# Designing a nanobody against SdpR, round by round

The target was the transcriptional repressor SdpR, from the Terrabacteria group.

Target sequence: MNDVFKALSDPTRRKILELLKQREMSAGEIASYFQISKPSISHHLAILKSCELVIDQREGQSIIYRLNMTVFQEAVKWIFDFCRKEEASHESEDAAFDSDVGPSDPTLR

Starting nanobody, numbered sequentially along the chain: QVQLQESGGGLVQAGGSLRLSCAASGHTDSLPAMGWFRQAPGKEREFVGAILLLEGSTSYADSVKDRFTISRDNAKNTVYLEMNNLKPEDTAVYYCAARRPGTTDRTDPSKYDYWGQGTQVTVSS

The two are predicted to dock like this:
């Protein structure tokens, strides 16, 4: 999860993800959109692949990259769940506090 | 599936300025780059300059560097070539071109898949 957020922090990697949202591409195709070199693009792709934001697949002599929307959606869900969990924890703490009159202390045997 | 239409050509005095436009239509969202080329009578097309459409970075031929500027208006899907300090040797038909993904070479006309019909620029001495 932390690797996903680190990967998303770089503007070049975000632009790569935007391109791949439109269609799958080879590293050469992706590089043709940027001023930076193809080896630099390949380095960014390796970072994105290592956190599974992109998936590569060999098609003939080329490696084709595509989004892994599941990983991206999990990161987004974590953020929303974190906000709901904070609200739910607040409500659960209130509910647990109300039921504190009931829970036995295991140490009171 | 991409159509390119140049405009803005004409006759101008040496030392003058002119702005060319290239309107792009069709499936333009996936284009990595657009370029300007020119062809004088009896010569081959030569690279003038190009722009990367995602980042806005530009590159120019040495003969026009510091005199010509390429810009883009994303709202109008239009690329411009602003030509300053024009010289008689700049006289040519100017072509707008666009290329598909897969190559990073911006200067080779054989790497461009879509071409406009051209606009004449004539610089009088």
């Amino acid at each position: 999860m932390n690797d996903v957020f680190k990967a998303l922090s770089d503007p070049t990697r975000r632009k790569i993800l935007e391109l791949l949202k439109q269609r799958e591409m080879s590293a050469g195709e992706i590089a043709s959109y940027f001023q930076i070199s193809k080896p630099s693009i390949s380095h960014h792709l390796a970072i994105l692949k290592s956190c599974e934001l992109v998936i590569d697949q060999r098609e003939g002599q080329s490696i084709i990259y595509r989004l892994n929307m599941t990983v991206f959606q999990e990161a987004v869900k974590w953020i929303f769940d974190f906000c709901r969990k904070e609200e739910a924890s607040h409500e659960s703490e209130d509910a647990a506090f109300d039921s504190d009159v009931g829970p036995s202390d295991p140490t009171l045997r | 599936q991409v159509q390119l239409q140049e405009s803005g050509g004409g006759l101008v005095q040496a030392g003058g300025s002119l702005r060319l436009s290239c309107a792009a239509s069709g499936h333009t969202d996936s284009l990595p780059a657009m370029g300007w080329f020119r062809q004088a009578p009896g010569k081959e097309r030569e690279f003038v300059g190009a722009i990367l459409l995602l980042e806005g970075s530009t590159s120019y031929a040495d003969s026009v560097k510091d005199r010509f500027t390429i810009s883009r208006d994303n709202a109008k899907n239009t690329v411009y070539l602003e030509m300053n300090n024009l010289k008689p040797e700049d006289t040519a038909v100017y072509y707008c071109a666009a290329r598909r993904p897969g190559t990073t070479d911006r200067t080779d006309p054989s790497k461009y898949d879509y071409w406009g019909q051209g606009t004449q620029v004539t610089v009088s001495s």

Every structure and binding outcome here was predicted by computer, and none was measured in the lab.

## Round 1

The first mutations, p.Pro101Lys and p.Gly102Ser, fell in the nanobody's CDR3 loop. Pro101 had rested against the target's Glu29 and Tyr33, while the backbone of Gly102 hydrogen-bonded to the target's Ser32.

The variant was expected to be a weaker binder than the starting design, which was kept. No reliable binding pose emerged. Proline restricts a backbone and glycine permits unusual turns, so either swap may have reshaped the loop.

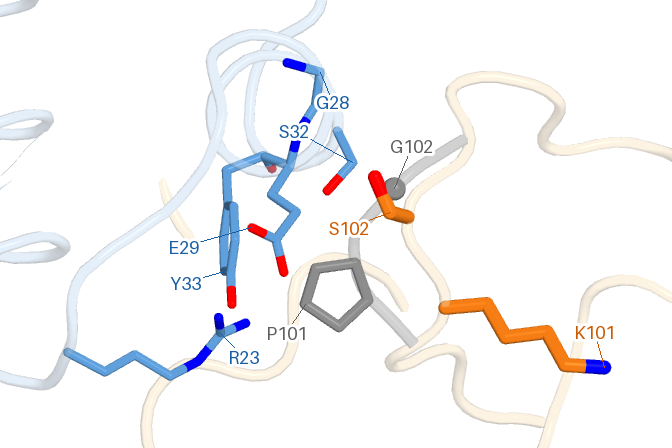
The p.Pro101Lys and p.Gly102Ser mutations near target Glu29, Ser32 and Tyr33, with old side chains in gray, new ones in orange and target residues in blue. Here and below, any dashes link polar atoms that lie close in one sampled model; a bond that most other predictions lack is treated as absent in the text.

## Round 2

Next came p.Asp29Glu and p.Pro32Glu in CDR1, together with p.Gly102Tyr. Asp29 had grazed the target's Gln22, Pro32 had leaned on its Tyr33, and Gly102 had bonded to its Ser32.

These changes were expected to reduce affinity and were dropped. The model could not place the nanobody with confidence. A charged glutamate may be a poor substitute for a proline ring beside tyrosine, though any of the three could have contributed.

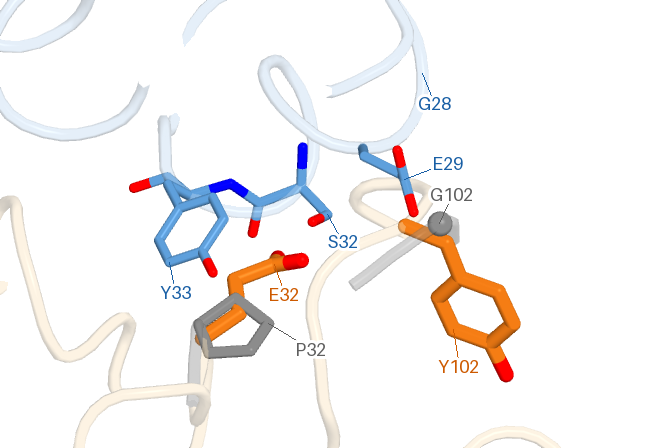
The p.Gly102Tyr and p.Pro32Glu mutations overlaid on the earlier pose, near target Glu29, Ser32 and Tyr33.

## Round 3

This round paired p.Pro32Ser with p.Leu52Tyr in CDR2. Pro32 had contacted the target's Tyr33, and Leu52 had lain against its Phe34 and Gln35.

A weaker binder was expected, so the starting design stayed. The pose was uncertain, perhaps because serine offered less nonpolar surface than proline, or because tyrosine crowded the leucine's space.

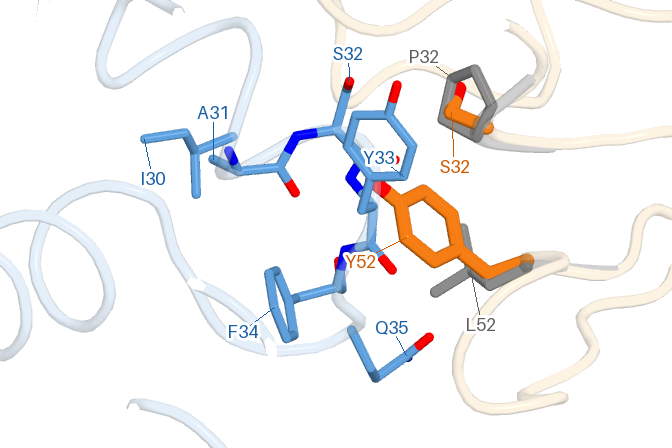
The p.Leu52Tyr and p.Pro32Ser mutations overlaid on the earlier pose, near target Tyr33, Phe34 and Gln35.

## Round 4

Two serines changed, through p.Ser30Ile in CDR1 and p.Ser57His in CDR2. Ser30 had made a backbone hydrogen bond to the target's Tyr33, and Ser57 had only brushed its Gln35.

The pair was expected to enhance affinity greatly and became the best design so far. Ile30 nestled against the target's Gln22 and Tyr33, with backbone hydrogen bonds to both. His57 lay along the target's Gln35 and hydrogen-bonded to it, and the nanobody's Asp29 settled against Gln22. Both larger side chains probably reached surface that serine could not, although their separate shares were unknown.

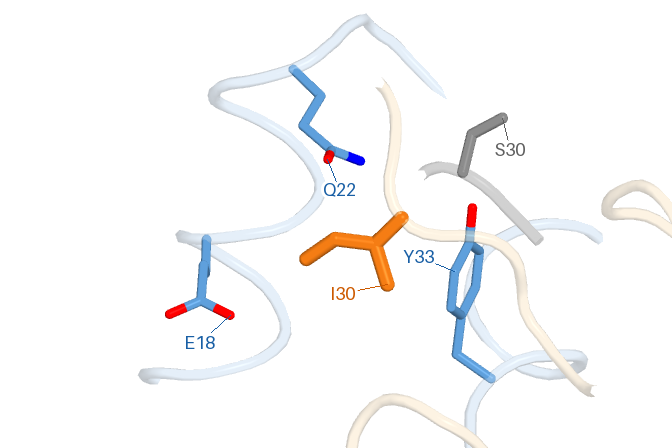
The p.Ser30Ile mutation with target Glu18, Gln22 and Tyr33.

## Round 5

On this new background, p.Asp29Glu was combined with p.Leu54Phe in CDR2. Asp29 had touched the target's Gln22, while Leu54 had sat among its Lys15, Leu19, Tyr33 and Phe34.

The result was expected to be a weaker binder and was set aside. The nanobody's Glu29 formed a salt bridge with the target's Arg23. Phe54 reached the target's Glu18 but lost Tyr33, and the nanobody's Glu55 lost its packing and salt bridge with Lys15. The broad ring may have fitted this patch less well than leucine.

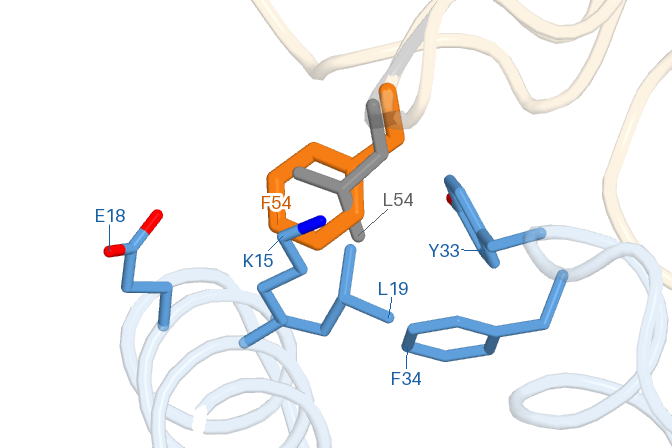
The p.Leu54Phe mutation with target Lys15, Glu18, Leu19, Tyr33 and Phe34.

## Round 6

Here the mutations were p.Leu31Val in CDR1 and p.Pro101Ser. Leu31 had scarcely met the target's Tyr33, whereas Pro101 had pressed against that ring and the target's Glu29.

Affinity was expected to fall sharply, and neither change was kept. There was no dependable pose. Losing the proline's stiffness and packing was a plausible cause, though Leu31 might also have supported its own loop.

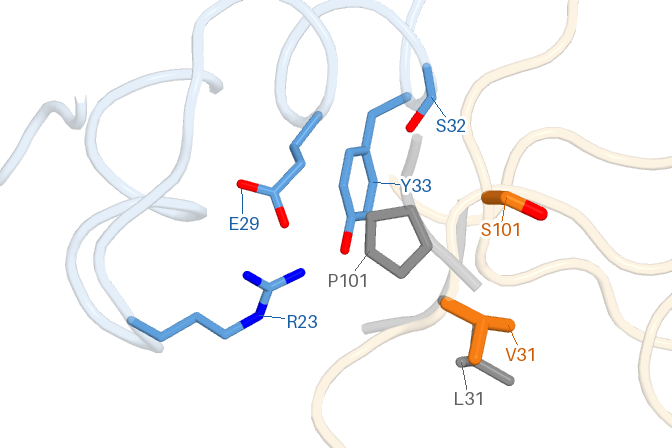
The p.Pro101Ser and p.Leu31Val mutations near target Glu29, Ser32 and Tyr33.

## Round 7

This variant carried p.Glu55Val in CDR2 and p.Thr103Ser in CDR3. Glu55 had contacted the target's Phe34 and Lys15, forming a salt bridge with the lysine. Thr103 had only skimmed the target's Ser32.

It was expected to be a stronger binder and took over as the best design so far. Val55 kept just the Phe34 contact, and Ser103 remained marginal. A nonpolar neighbor may have suited the target's phenylalanine, while exposed salt bridges often contribute little, but the contacts alone did not explain the gain.

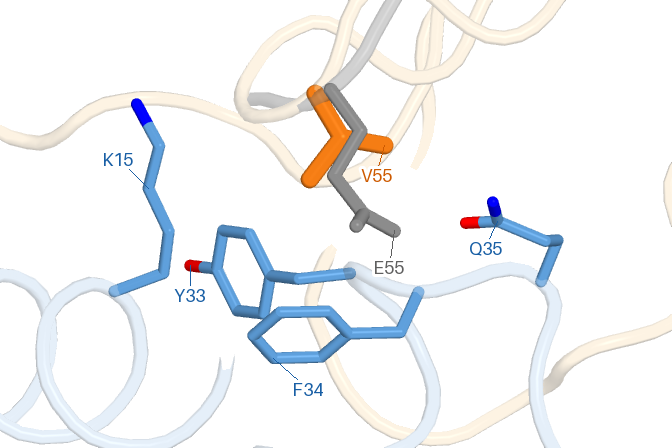
The p.Glu55Val mutation with target Lys15, Phe34 and Gln35.

## Round 8

All three loops changed, with p.Leu31Pro, p.Leu54Pro and p.Ser103Asp. Leu31 and Ser103 had been at the fringes of the target's Tyr33 and Ser32, respectively. Leu54 had occupied the patch formed by its Lys15, Leu19, Tyr33 and Phe34.

The trio was expected to reduce affinity severely and was discarded. No convincing pose was found. The new prolines could have distorted their loops, and Pro54 would have lacked leucine's reach.

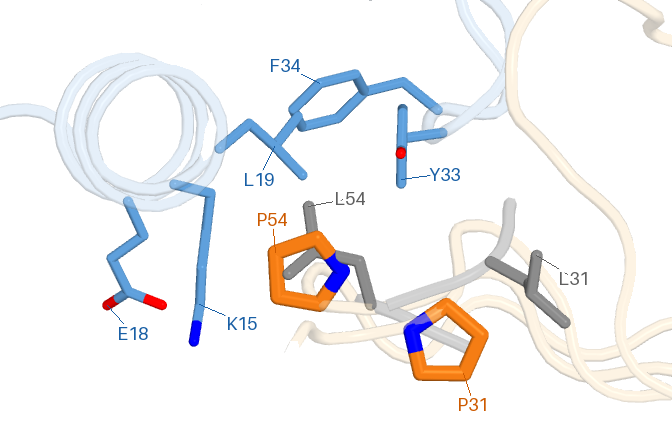
The p.Leu54Pro and p.Leu31Pro mutations near target Lys15, Leu19, Tyr33 and Phe34.

## Round 9

The next pair was p.Pro32Phe and p.Leu54Asn. Pro32 had been touching the target's Ser32 and Tyr33, and Leu54 its largely nonpolar patch around Leu19 and Phe34.

A much weaker binder was expected, leaving the round 7 design in place. The pose could not be established. Asparagine is close to leucine in size but polar, so it may have suited that patch poorly, while phenylalanine may have disturbed CDR1.

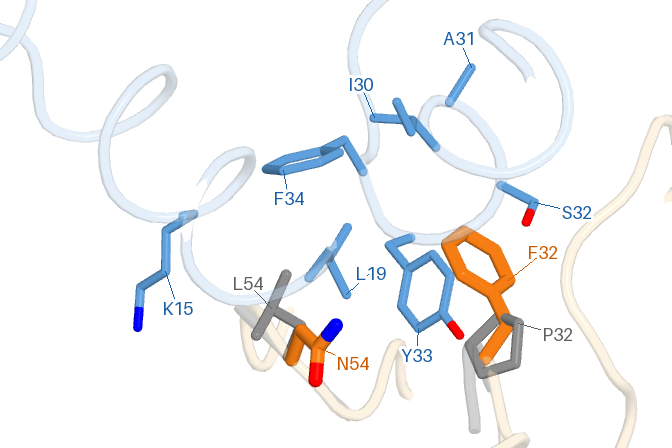
The p.Leu54Asn and p.Pro32Phe mutations overlaid on the earlier pose, near target Leu19, Ser32, Tyr33 and Phe34.

## Round 10

Here p.Asp29Glu returned, alongside p.Ala33Asn in CDR1 and p.Arg99Gln in CDR3. By now Asp29 both touched the target's Gln22 and formed a salt bridge with its Arg23. Ala33 had no consistent target contact, and Arg99 had grazed the target's Ser32.

Together they were expected to enhance affinity, making this the best design so far. The nanobody's Glu29 kept the salt bridge but left Gln22, and neither Asn33 nor Gln99 touched the target consistently. The contacts offered no clear explanation, and since p.Asp29Glu had also appeared in two rejected variants, it could not be singled out.

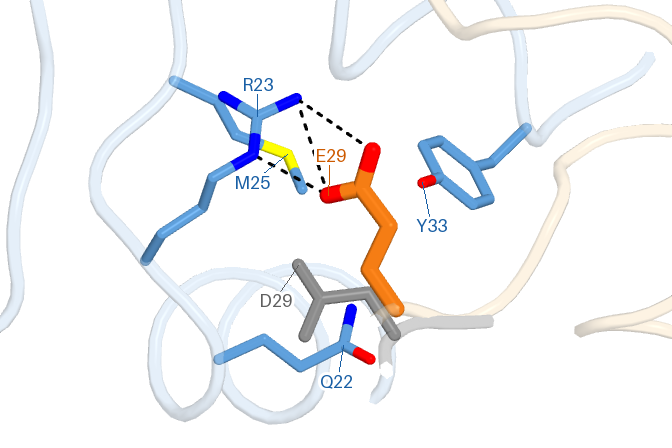
The p.Asp29Glu mutation with target Gln22 and Arg23.

## Round 11

The reversal p.Glu29Asp was tried with p.Leu52Phe. The nanobody's Glu29 had paired with the target's Arg23, and Leu52 had rested on its Phe34 and Gln35.

This combination was expected to reduce affinity and was not carried forward. Asp29 kept the salt bridge and regained the target's Gln22, and Phe52 added a contact with its Tyr33. However, the nanobody's Thr104 stopped packing against the target's Ser32, suggesting that the larger ring may have shifted the fit.

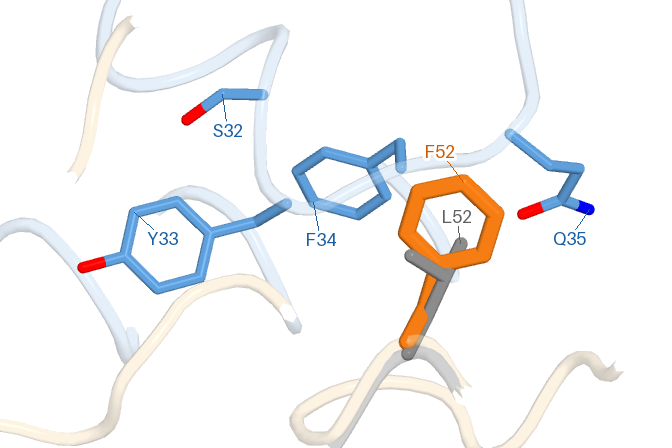
The p.Leu52Phe mutation with target Tyr33, Phe34 and Gln35.

## Round 12

Two prolines were exchanged, through p.Pro32Val and p.Pro101Thr. Both had contacted the target's Tyr33, with Pro32 also touching its Ser32 and Pro101 its Glu29.

The variant was expected to be a far weaker binder and was rejected. It had no trustworthy pose. Valine and threonine roughly match proline's size, so the rings' shape and backbone restraint may have mattered more than their bulk.

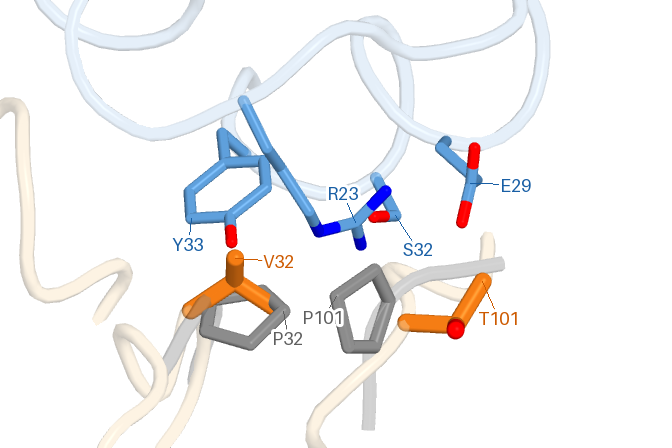
The p.Pro32Val and p.Pro101Thr mutations overlaid on the earlier pose, near target Glu29, Ser32 and Tyr33.

## Round 13

Two CDR2 leucines became aromatic, with p.Leu52Tyr and p.Leu54Phe. Leu52 had covered the target's Phe34 and Gln35, and Leu54 its Lys15, Leu19, Tyr33 and Phe34.

Lower affinity was expected, so the leucines stayed. Both rings kept the old contacts, with Tyr52 adding the target's Tyr33 and Phe54 its Glu18. As in round 11, the nanobody's Thr104 lost its packing on the target's Ser32. Extra bulk in CDR2 may have come at the expense of the fit of CDR3.

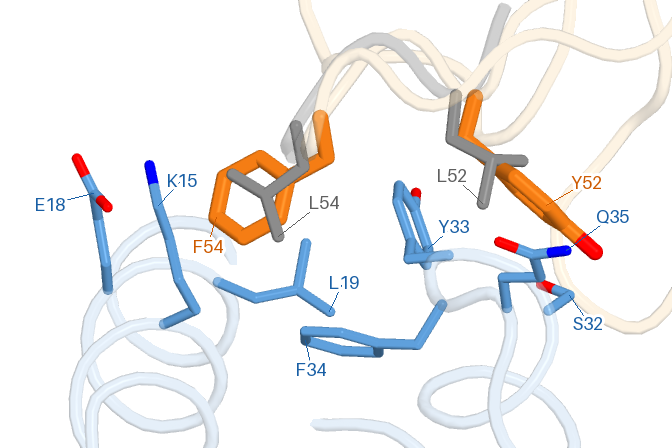
The p.Leu54Phe and p.Leu52Tyr mutations with target Glu18, Leu19, Tyr33, Phe34 and Gln35.

## Round 14

This round joined p.Leu52Phe to p.Gly102Tyr. Leu52 had lain on the target's Phe34 and Gln35, and Gly102 had hydrogen-bonded through its backbone to the target's Ser32.

The pair was expected to reduce affinity steeply and was dropped. The nanobody's placement was unresolved. Because Phe52 had allowed a pose in round 11, suspicion fell more on tyrosine replacing the tiny glycine, or on the combination.

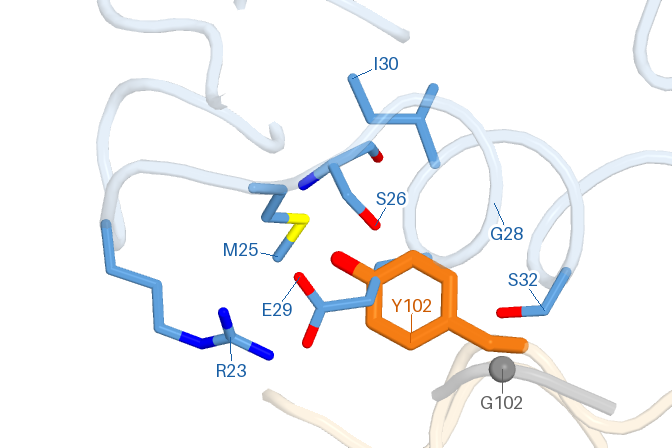
The p.Gly102Tyr mutation overlaid on the earlier pose, near target Gly28, Glu29 and Ser32.

## Round 15

The mutations were p.Leu31Phe and p.Gly102Leu. Leu31 had made only glancing contact with the target's Tyr33, and Gly102 had supplied the backbone bond to its Ser32.

This design was expected to be a weaker binder and was passed over. Phe31 stayed peripheral. Leu102 preserved the backbone bond and touched the target's Gly28 and Glu29, but the nanobody's Thr104 lost its packing on Ser32. A side chain could evidently fit at position 102, though perhaps only by displacing the nearby loop.

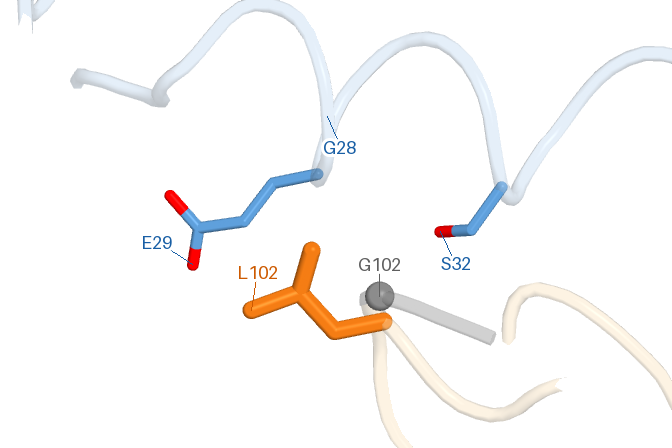
The p.Gly102Leu mutation with target Gly28, Glu29 and Ser32.

## Round 16

Three interface residues changed, through p.Leu54Thr, p.Pro101Lys and p.Thr104Leu. Leu54 had filled the target's patch around Leu19 and Phe34, Pro101 had met its Glu29 and Tyr33, and Thr104 had rested on its Ser32.

A large loss of affinity was expected, and the variant was abandoned. No firm pose appeared. Shortening residue 54 while altering two CDR3 contacts probably weakened several footholds at once.

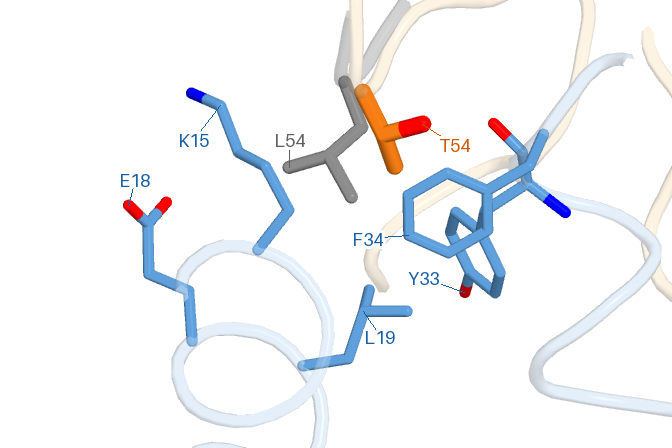
The p.Leu54Thr mutation overlaid on the earlier pose, near target Lys15, Leu19, Tyr33 and Phe34.

## Round 17

Next were p.Leu31Arg, p.Gly102Thr and p.Ser103Gln. Leu31 had brushed the target's Tyr33, while Gly102 had bonded to its Ser32 and Ser103 had just skirted that residue.

The outcome was expected to be a much weaker binder, and nothing was retained. With no credible pose, the cause was unclear, but threonine's branched side chain may have hindered a turn that glycine made easily.

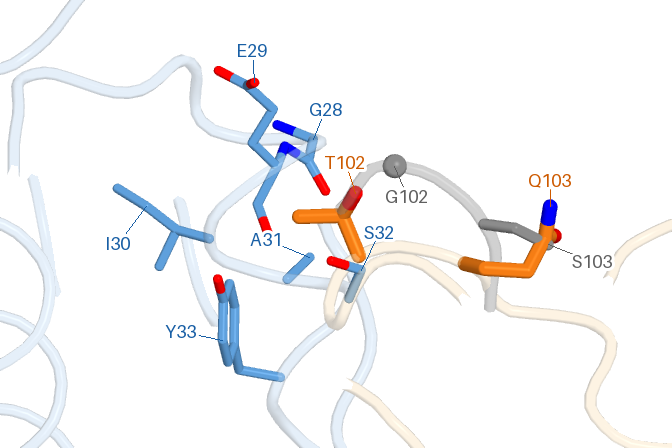
The p.Gly102Thr and p.Ser103Gln mutations overlaid on the earlier pose, near target Gly28, Glu29 and Ser32.

## Round 18

This variant combined p.Glu29Asp, p.Gly102Gln and, in CDR3, p.Arg106Ser. The nanobody's Glu29 had formed the salt bridge with the target's Arg23, and Gly102 had bonded to the target's Ser32. Arg106 had hydrogen-bonded to the target backbone at Ser32 and Phe34.

These mutations were expected to reduce affinity markedly and were left behind. The pose was indeterminate. Aspartate had reached Arg23 in earlier designs, so the likelier causes were the lost glycine and a serine too short to replace arginine's bonds.

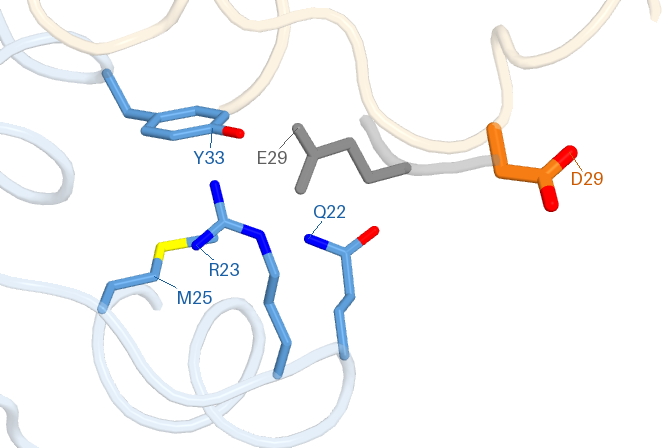
The p.Glu29Asp mutation overlaid on the earlier pose, near target Gln22 and Arg23.

## Round 19

The neighboring mutations p.Leu54Arg and p.Val55Ile altered CDR2. Both old residues had touched the target's Phe34, and Leu54 had also contacted its Lys15, Leu19 and Tyr33.

The variant was expected to be a far weaker binder and was not adopted. Its pose remained doubtful. Isoleucine was the milder change, whereas arginine would have put a positive charge on a nonpolar patch beside the target's Lys15.

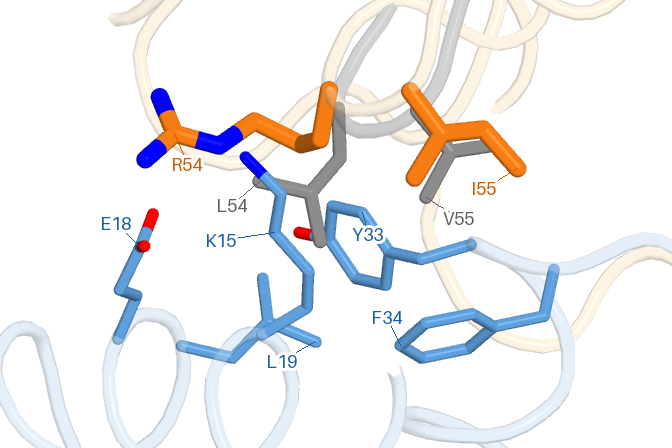
The p.Leu54Arg and p.Val55Ile mutations overlaid on the earlier pose, near target Lys15, Leu19 and Phe34.

## The final design

The best design overall came from round 10 and carried p.Asp29Glu, p.Ser30Ile, p.Ala33Asn, p.Glu55Val, p.Ser57His, p.Arg99Gln and p.Thr103Ser. It was expected to be a much stronger binder than the starting nanobody, although confidence in its modelled interface was only moderate.

Final sequence: QVQLQESGGGLVQAGGSLRLSCAASGHTEILPNMGWFRQAPGKEREFVGAILLLVGHTSYADSVKDRFTISRDNAKNTVYLEMNNLKPEDTAVYYCAAQRPGSTDRTDPSKYDYWGQGTQVTVSS

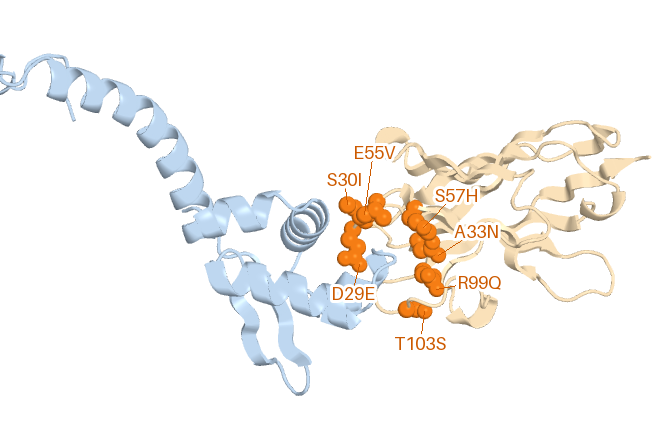
The final complex, with the target in pale blue, the nanobody in pale orange and the side chains that differ from the start as orange spheres.

## What SdpR wants from a binder

The predictions favored compact, nonpolar side chains around the target's Tyr33 and Phe34. The nanobody's Ile30, Pro32 and Pro101 met Tyr33, its Leu52 and Val55 met Phe34, and its Leu54 touched both while reaching Lys15 and Leu19.

Polar contacts surrounded that center. The favored design had an acidic residue at position 29 facing the target's Arg23, and histidine at 57 bonding to its Gln35. In CDR3, Gly102 and Thr104 held the target's Ser32, while Arg106 reached the target backbone at Ser32 and Phe34.

The predictions argued against replacing Pro32, Pro101 or Gly102, placing aromatic rings at nanobody positions 52 and 54, or making residue 54 short, polar or charged. Because mutations always came in groups, these were patterns across variants and not isolated effects. The largest predicted gain came when two serines gave way to side chains that could reach the target, with the central leucines and prolines left intact.